# Substitutions in an antibody Fv against a cupin domain-containing protein

Target, a cupin domain-containing protein: MPDYAIVNLLAIDDAVGGRIPGLEGRFSRKHLGSRELGISRFTYAPNVRNPGGHSHREQEEAYVVVGGSGRVRLDDEIHDVRQWDVIRVAPEVVRAFEAGPDGLDLIAVGGHKPEGGDGVPSNSPWPDAR

Starting Fv, heavy and light variable domains: VH: QVQLQESGPGLVKPSETLSLTCTVSGFPISISLLHWVRQAPGKGLEWLGVISGSGDTSYNTPFTSRLTISVDTSKNQFSLKLSSVTAADTAVYYCARSGNMAFAHWGQGTLVTVSS VL: EIVLTQSPDFQSVTPKEKVTITCRASQSIYYFLHWYQQKPDQSPKLLIKHASTLESGIPSRFSGSGSGTDFTLTINSLEAEDAATYYCQQSYSYPYTFGQGTKLEIK

Folding the sequences together gives this model.
């Protein structure tokens, strides 16, 4: 493996592939050949939300709001977020995002990713029926 | 110290509206998810619904037409109204706050009896 | 709606014995399963969260295990104060649901 790598996240294809309309996700871990860090960009069109939440078995994550604003559900709390907020999330905490009227642009940073995947879905991030 | 306390009438006539308030302290209601749970005498626990500090709700299916949960963040209170009650609605009513997705904090409960 | 089925409904037990209570979910709920103890005329008390994490202040004789659809609460050496009704509850999906309860009595 090279000692360093440089990748432009805008040059990486969207991996969400229309499964959640208005949400794109670009994942750089493989492109960087990174062992210990995952860095991804998530872009939400206005008012788009994650329909379900998720947690992780092992991976701590952090999110940086680089554009727009919105809300995040963290287990049993819902917080407003705005540009340059940093949100650190312990693995077991269920998280889900919702974009405000101007959209939401996130950088996500993950830690070590175990073999066989790390995500655990949750089907109840938002009390309203959207 | 997180505390929740239910209050309201202990006796309600059939066909009327059951109305309860939960007063909370020790946490910011505006960002929290808050729940109502009930227990008929000698029976198990039944989840009624949840409200966010912004007023968004989810109700258990049997109650969608009769149940209203509301929140008043300025008073640190949230409330329950259950319309058209019958004897089957006689229960101890609990308010609860979830933490780590579980009900870590409960009120002491208040018995509401539906009787003529 | 996710149905949680507990076994047994009732159990009469001797102090110092190991007690096992099971909870089965009608579909996978991963680890979003919690256990509560309720004594007569009291509010439920959280014992175990996320299937296996002991809540602060709960005696170590209580433990939980399982994931997916099959979960177990264990009391490793029963004490007289453990006479109560025990409930499992899932937070995977709204509506949240409880098991029907398991009543433990001391012989």

Antibody residues carry the prefix H: (heavy) or L: (light), and target residues have none. Numbering runs sequentially along each chain and follows no antibody scheme. All structures and effects on binding were computed rather than measured.

At the site, the heavy chain met the target's acidic Asp75, Asp76 and Glu77, their neighbours, and a loop around Pro127. The light chain lay mainly along Val120 to Ser124. The starting Fv served as the first running best.

## Trial 1: H:Asn100→His

Our model suggested that H:Asn100→His in CDR-H3 did not appreciably affect recognition of the target, and it was not kept. Like asparagine, histidine hydrogen-bonded to Asp75 and, through its backbone, to Asp76. Elsewhere, H:Ile31 lost contact with Glu77.

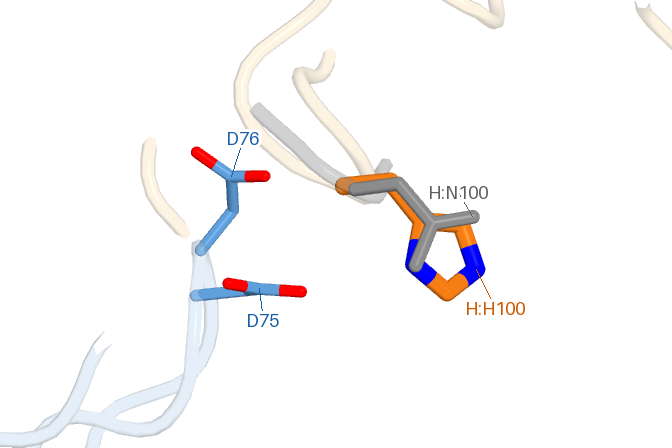
H:Asn100→His, with the old side chain in gray, the new one in orange, and target Asp75 and Asp76 in blue. These views use one predicted model apiece and draw its polar contacts as dashes; the description keeps to bonds found in a majority of the models.

## Trial 2: H:Leu33→His

In the H:Leu33→His variant, predicted recognition was far poorer, and leucine was retained. This CDR-H1 leucine had rested against Arg73, Asp76 and Pro127 and shared a backbone hydrogen bond with Asp76. The variant could not be placed reliably, so a poor fit of the polar ring is only an inference.

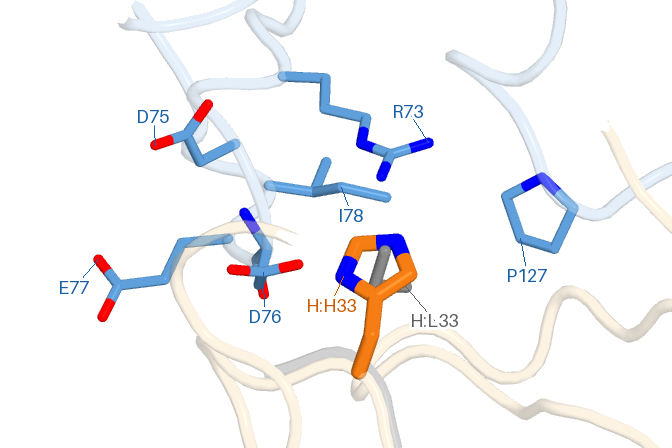
H:Leu33→His laid onto the earlier design's pose, with target residues including Arg73, Asp76 and Pro127.

## Trial 3: H:Arg97→Asn

Following H:Arg97→Asn in CDR-H3, predicted binding was greatly reduced, and the substitution was dropped. Arginine had formed a salt bridge with Glu77. No dependable complex emerged for the variant, but a short, neutral asparagine cannot supply that charge pairing, which probably mattered.

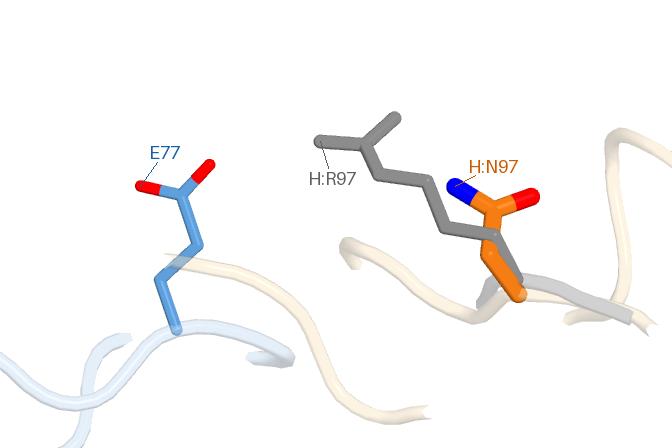
H:Arg97→Asn laid onto the earlier design's pose, with target Glu77.

## Trial 4: H:Ile31→Thr, H:Met101→Gly and L:Tyr96→Trp

Our model suggested that H:Ile31→Thr, H:Met101→Gly and L:Tyr96→Trp together severely hindered recognition, and none was kept. H:Thr31 in CDR-H1 held Ile78 and His79 but lost Glu77. H:Gly101 in CDR-H3 preserved a backbone bond to Asp76 but gave up methionine's packing against Asp75 and Val94. L:Trp96 in CDR-L3, like the tyrosine, only grazed the target, while L:Tyr92 gained a backbone-to-backbone bond with Ser124. Removing methionine was a plausible cause, though it was not isolated.

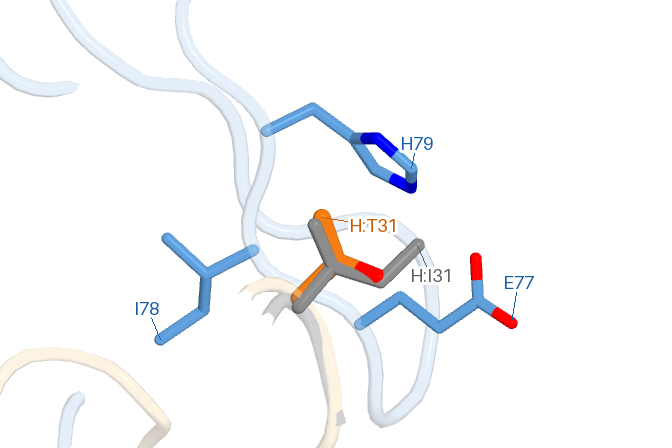
H:Ile31→Thr with target Glu77, Ile78 and His79.

## Trial 5: H:Val50→Tyr

In the H:Val50→Tyr variant, modelled recognition was much poorer, and valine stayed. This CDR-H2 valine had only brushed Pro127. Tyrosine may have been too bulky for the space, although the variant's binding position was too uncertain to confirm this.

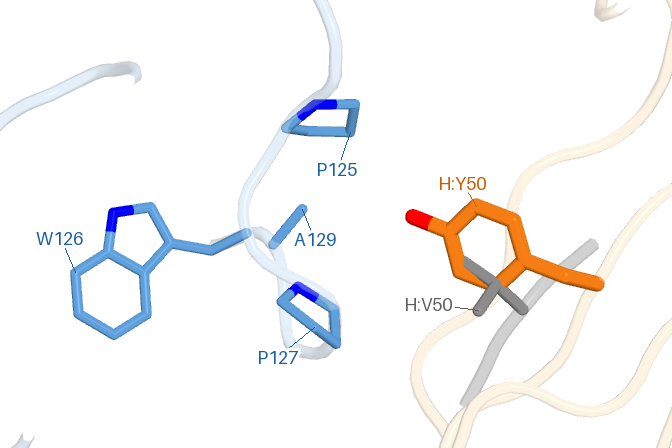
H:Val50→Tyr with target Pro125, Trp126, Pro127 and Ala129.

## Trial 6: H:Met101→Asp

Following H:Met101→Asp, computed binding fell sharply, and the substitution was rejected. No reliable complex was obtained. Aspartate would replace methionine's packing against Asp75 and Val94 with a negative charge beside an acidic loop, so both lost packing and repulsion may have contributed.

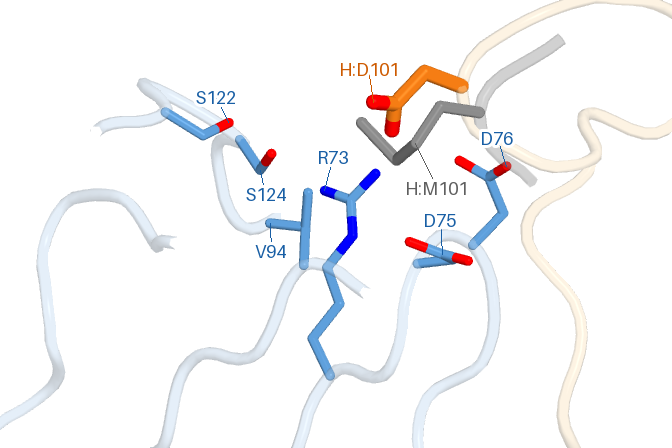
H:Met101→Asp with target residues including Asp75, Asp76 and Val94.

## Trial 7: H:Ser54→Arg

Our model suggested that H:Ser54→Arg in CDR-H2 had little effect on recognition, leaving the running best unchanged. Serine had scarcely reached Arg71, whereas arginine lay against it, and L:Tyr92 gained a backbone-to-backbone bond with Ser124. Repulsion between the arginines may have cancelled the benefit of added contact.

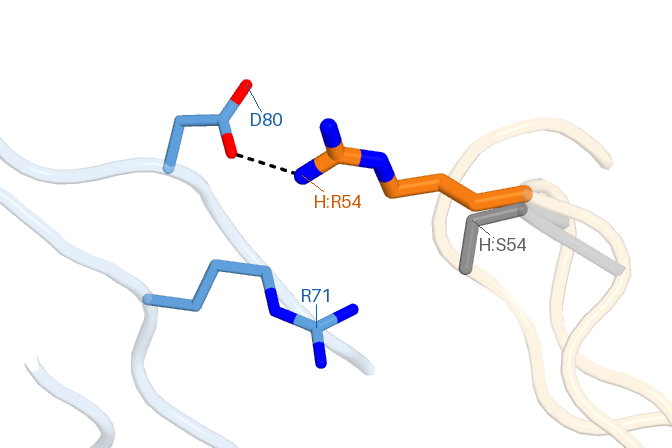
H:Ser54→Arg with target Arg71 and Asp80.

## Trial 8: H:Ser32→Ala and H:Asp56→Glu

In the variant with H:Ser32→Ala and H:Asp56→Glu, predicted recognition was better, and it became the running best. H:Ala32, like serine, made only marginal contact with Asp76. In CDR-H2, H:Asp56 had lain against the similarly charged Asp128. Glutamate remained there but also touched Pro127 and formed salt bridges with Arg49 and Arg71. Elsewhere, H:Phe27 gained packing against Glu77. Glutamate's longer reach was the likelier explanation, though neither substitution was tested alone.

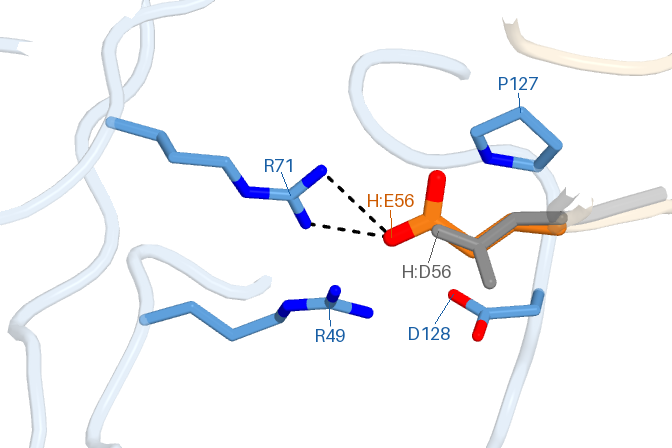
H:Asp56→Glu with target Arg49, Arg71, Pro127 and Asp128.

## Trial 9: H:Gly99→Ala, H:Asn100→His and L:Phe32→Tyr

Following H:Gly99→Ala, H:Asn100→His and L:Phe32→Tyr, predicted binding was enhanced, and all three were carried forward. The CDR-H3 pair preserved the existing bonds to Asp75 and Asp76. In CDR-L1, tyrosine kept phenylalanine's packing against Val94, Val120 and Ser122, added Pro121, and hydrogen-bonded to Ser55 and the backbone of Val120 and Pro121. The new hydroxyl offered a plausible reason, but the gain belonged to the combination.

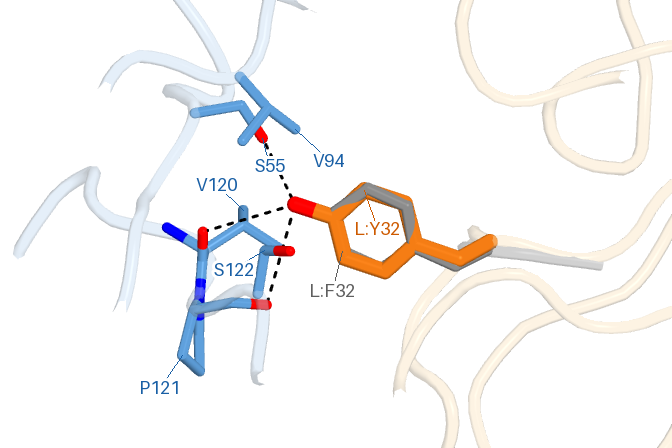
L:Phe32→Tyr with target Ser55, Val94, Val120, Pro121 and Ser122.

## Trial 10: H:Ser98→Lys and H:Ala104→Leu

Our model suggested that H:Ser98→Lys and H:Ala104→Leu, both in CDR-H3, left recognition about the same, and neither was adopted. Lysine replaced serine's hydrogen bond to Asp76 with a salt bridge but approached the positive Arg73. H:Ala99 also lost its bond to Asp76, and H:His100 its bond to Asp75, perhaps offsetting the new pairing. Neither H:Ala104 nor H:Leu104 made steady target contact.

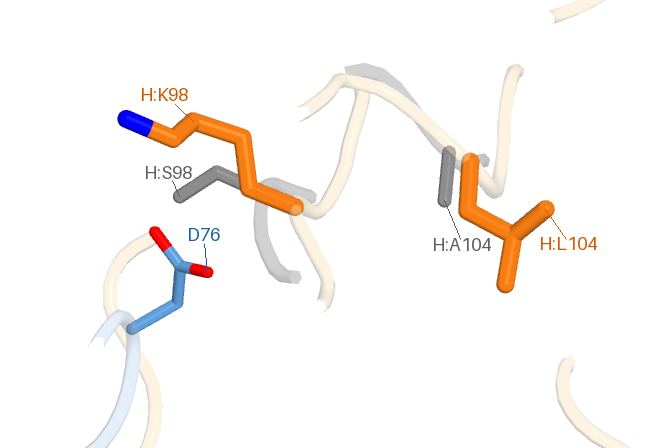
H:Ser98→Lys and H:Ala104→Leu with target Asp76.

## Trial 11: L:Tyr30→Trp

In the L:Tyr30→Trp variant, predicted recognition was intact but no better, so tyrosine stayed. Both rings at this CDR-L1 position lay against Val120 and Pro121, and the larger one found no new partner.

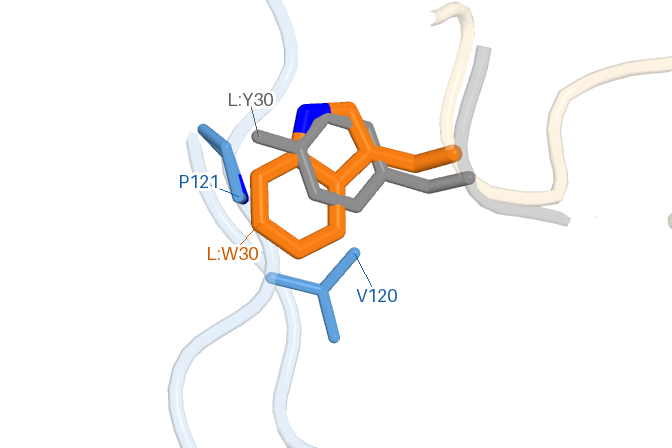
L:Tyr30→Trp with target Val120 and Pro121.

## Trial 12: H:Ser98→Thr

Following H:Ser98→Thr, modelled binding was enhanced, giving a new running best. Threonine, like serine, touched and hydrogen-bonded to Asp76. H:Ala99 lost its backbone bond to Asp76, while L:Tyr92 gained the Ser124 backbone bond seen earlier in variants that had not improved. The contacts therefore did not clearly explain the gain, although the added methyl group may have steadied the loop.

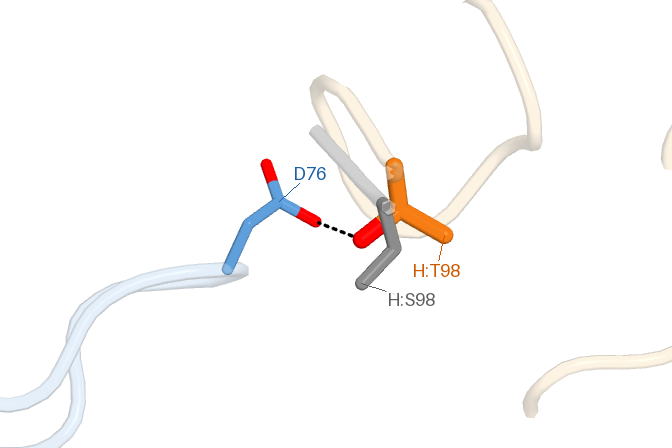
H:Ser98→Thr with target Asp76.

## Trial 13: L:Ser91→Asp

Our model suggested that L:Ser91→Asp in CDR-L3 hindered recognition, and it was discarded. The backbone bond to Ser124 persisted, but H:Met101 lost contact with Val94. The new charge may have acted indirectly by disturbing the heavy chain's packing.

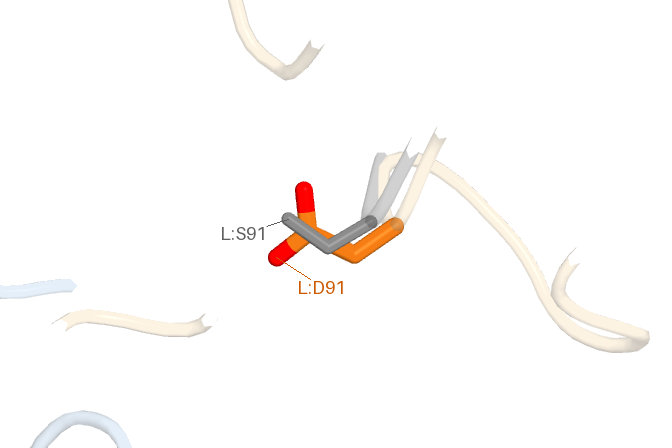
L:Ser91→Asp, with no target residue near enough to be drawn.

## Trial 14: H:Ile31→Arg

In the H:Ile31→Arg variant, computed recognition was essentially unchanged, and isoleucine was retained. Both residues rested against His79 and shared a backbone bond with Ile78, an interaction that needs no particular side chain. H:Ser54 lost a hydrogen bond to Arg71 present in the running best.

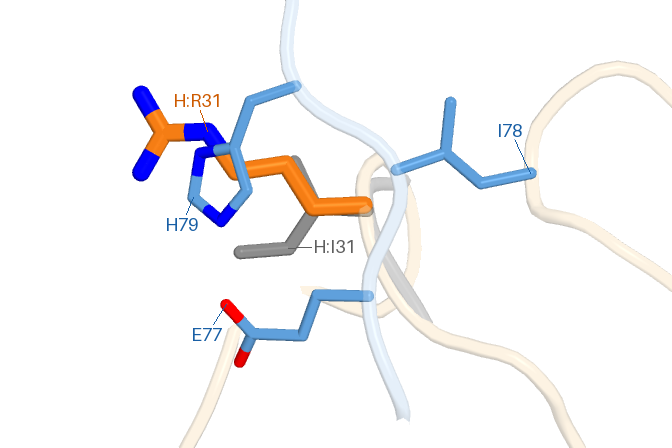
H:Ile31→Arg with target Glu77, Ile78 and His79.

## Trial 15: L:Tyr30→Thr, L:Tyr92→Thr and L:Ser93→Gln

Following L:Tyr30→Thr, L:Tyr92→Thr and L:Ser93→Gln, predicted binding was reduced, and the set was dropped. L:Thr30 touched Val120 but no longer Pro121. In CDR-L3, L:Thr92 had backbone bonds with Ser122 and Asn123 but lost tyrosine's packing against them and its bonds to Ser124. L:Gln93 preserved the hydrogen bond to Asn123. Bonds from L:Tyr32 to Pro121 and from L:Ser91 to Ser124 also disappeared. Removing the rings probably loosened this patch, though individual effects were not separated.

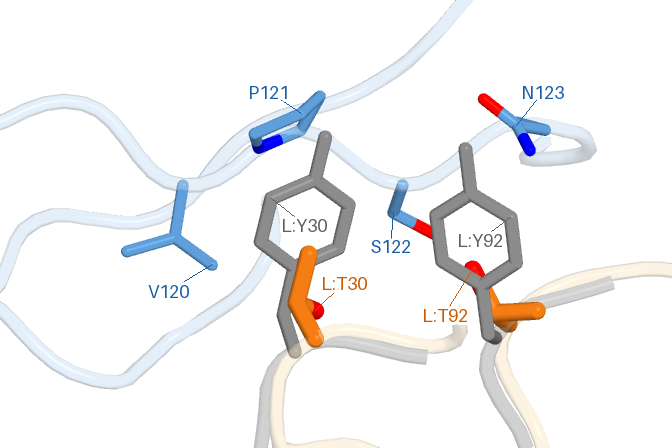
L:Tyr92→Thr and L:Tyr30→Thr with target Val120, Pro121, Ser122 and Asn123.

## Trial 16: H:Ile31→Thr and H:Ser58→Ile

Our model suggested that H:Ile31→Thr with H:Ser58→Ile made little difference to recognition, and neither was kept. H:Thr31 maintained the contacts with Ile78 and His79. In CDR-H2, H:Ile58 touched Asp128 as well as serine's partner Pro127, and H:Thr57 gained a backbone bond with Pro127. These gains may have been balanced by lost contacts between H:Val50 and Pro127, H:Ser54 and Arg71, and H:Glu56 and Arg49.

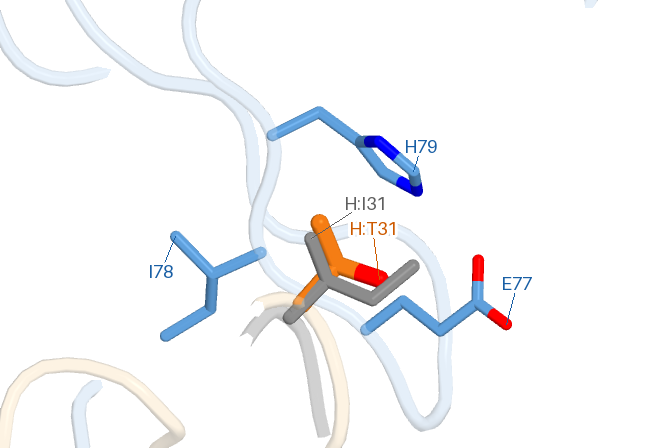
H:Ile31→Thr with target Glu77, Ile78 and His79.

## The combined substitutions

The best design overall came from trial 12 and was predicted to bind far better than the starting Fv, with a confidently modelled interface. It carried H:Ser32→Ala, H:Asp56→Glu, H:Ser98→Thr, H:Gly99→Ala, H:Asn100→His and L:Phe32→Tyr.

Final Fv: VH: QVQLQESGPGLVKPSETLSLTCTVSGFPISIALLHWVRQAPGKGLEWLGVISGSGETSYNTPFTSRLTISVDTSKNQFSLKLSSVTAADTAVYYCARTAHMAFAHWGQGTLVTVSS VL: EIVLTQSPDFQSVTPKEKVTITCRASQSIYYYLHWYQQKPDQSPKLLIKHASTLESGIPSRFSGSGSGTDFTLTINSLEAEDAATYYCQQSYSYPYTFGQGTKLEIK

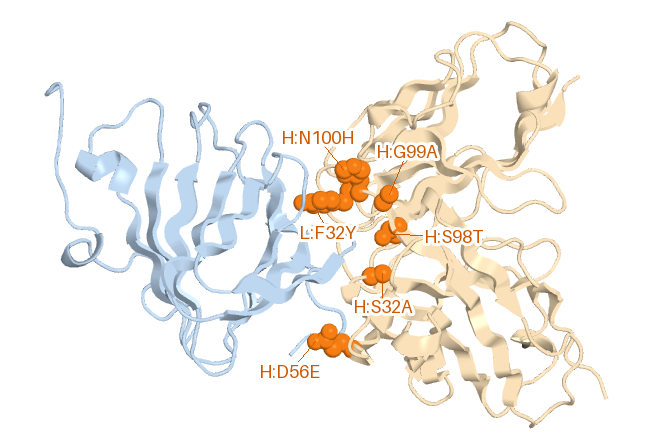
The final complex, with the target in pale blue, the binder in pale orange, and side chains that differ from the start as orange spheres.

## What the target wants from a binder

Around the target's Asp75 to Glu77, the predictions favored a salt-bridging H:Arg97, a compact hydrogen-bonding H:Thr98, and nonpolar packing from H:Leu33 and H:Met101. Near Arg49 and Arg71 they favored the longer acid H:Glu56, and along Val120 to Ser124 they favored aromatic rings at L:30, L:32 and L:92, with a hydroxyl at L:32. The preferences in these last two regions rested on combined substitutions. Alternatives were tolerated at H:31, H:54 and H:100, as was tryptophan at L:30.

The predictions argued against histidine at H:33, a bulky ring at H:50, loss of the positive charge at H:97, and aspartate at H:101 or L:91. Added contacts brought no predicted benefit in variants that also newly paired like charges or disrupted several neighbouring interactions.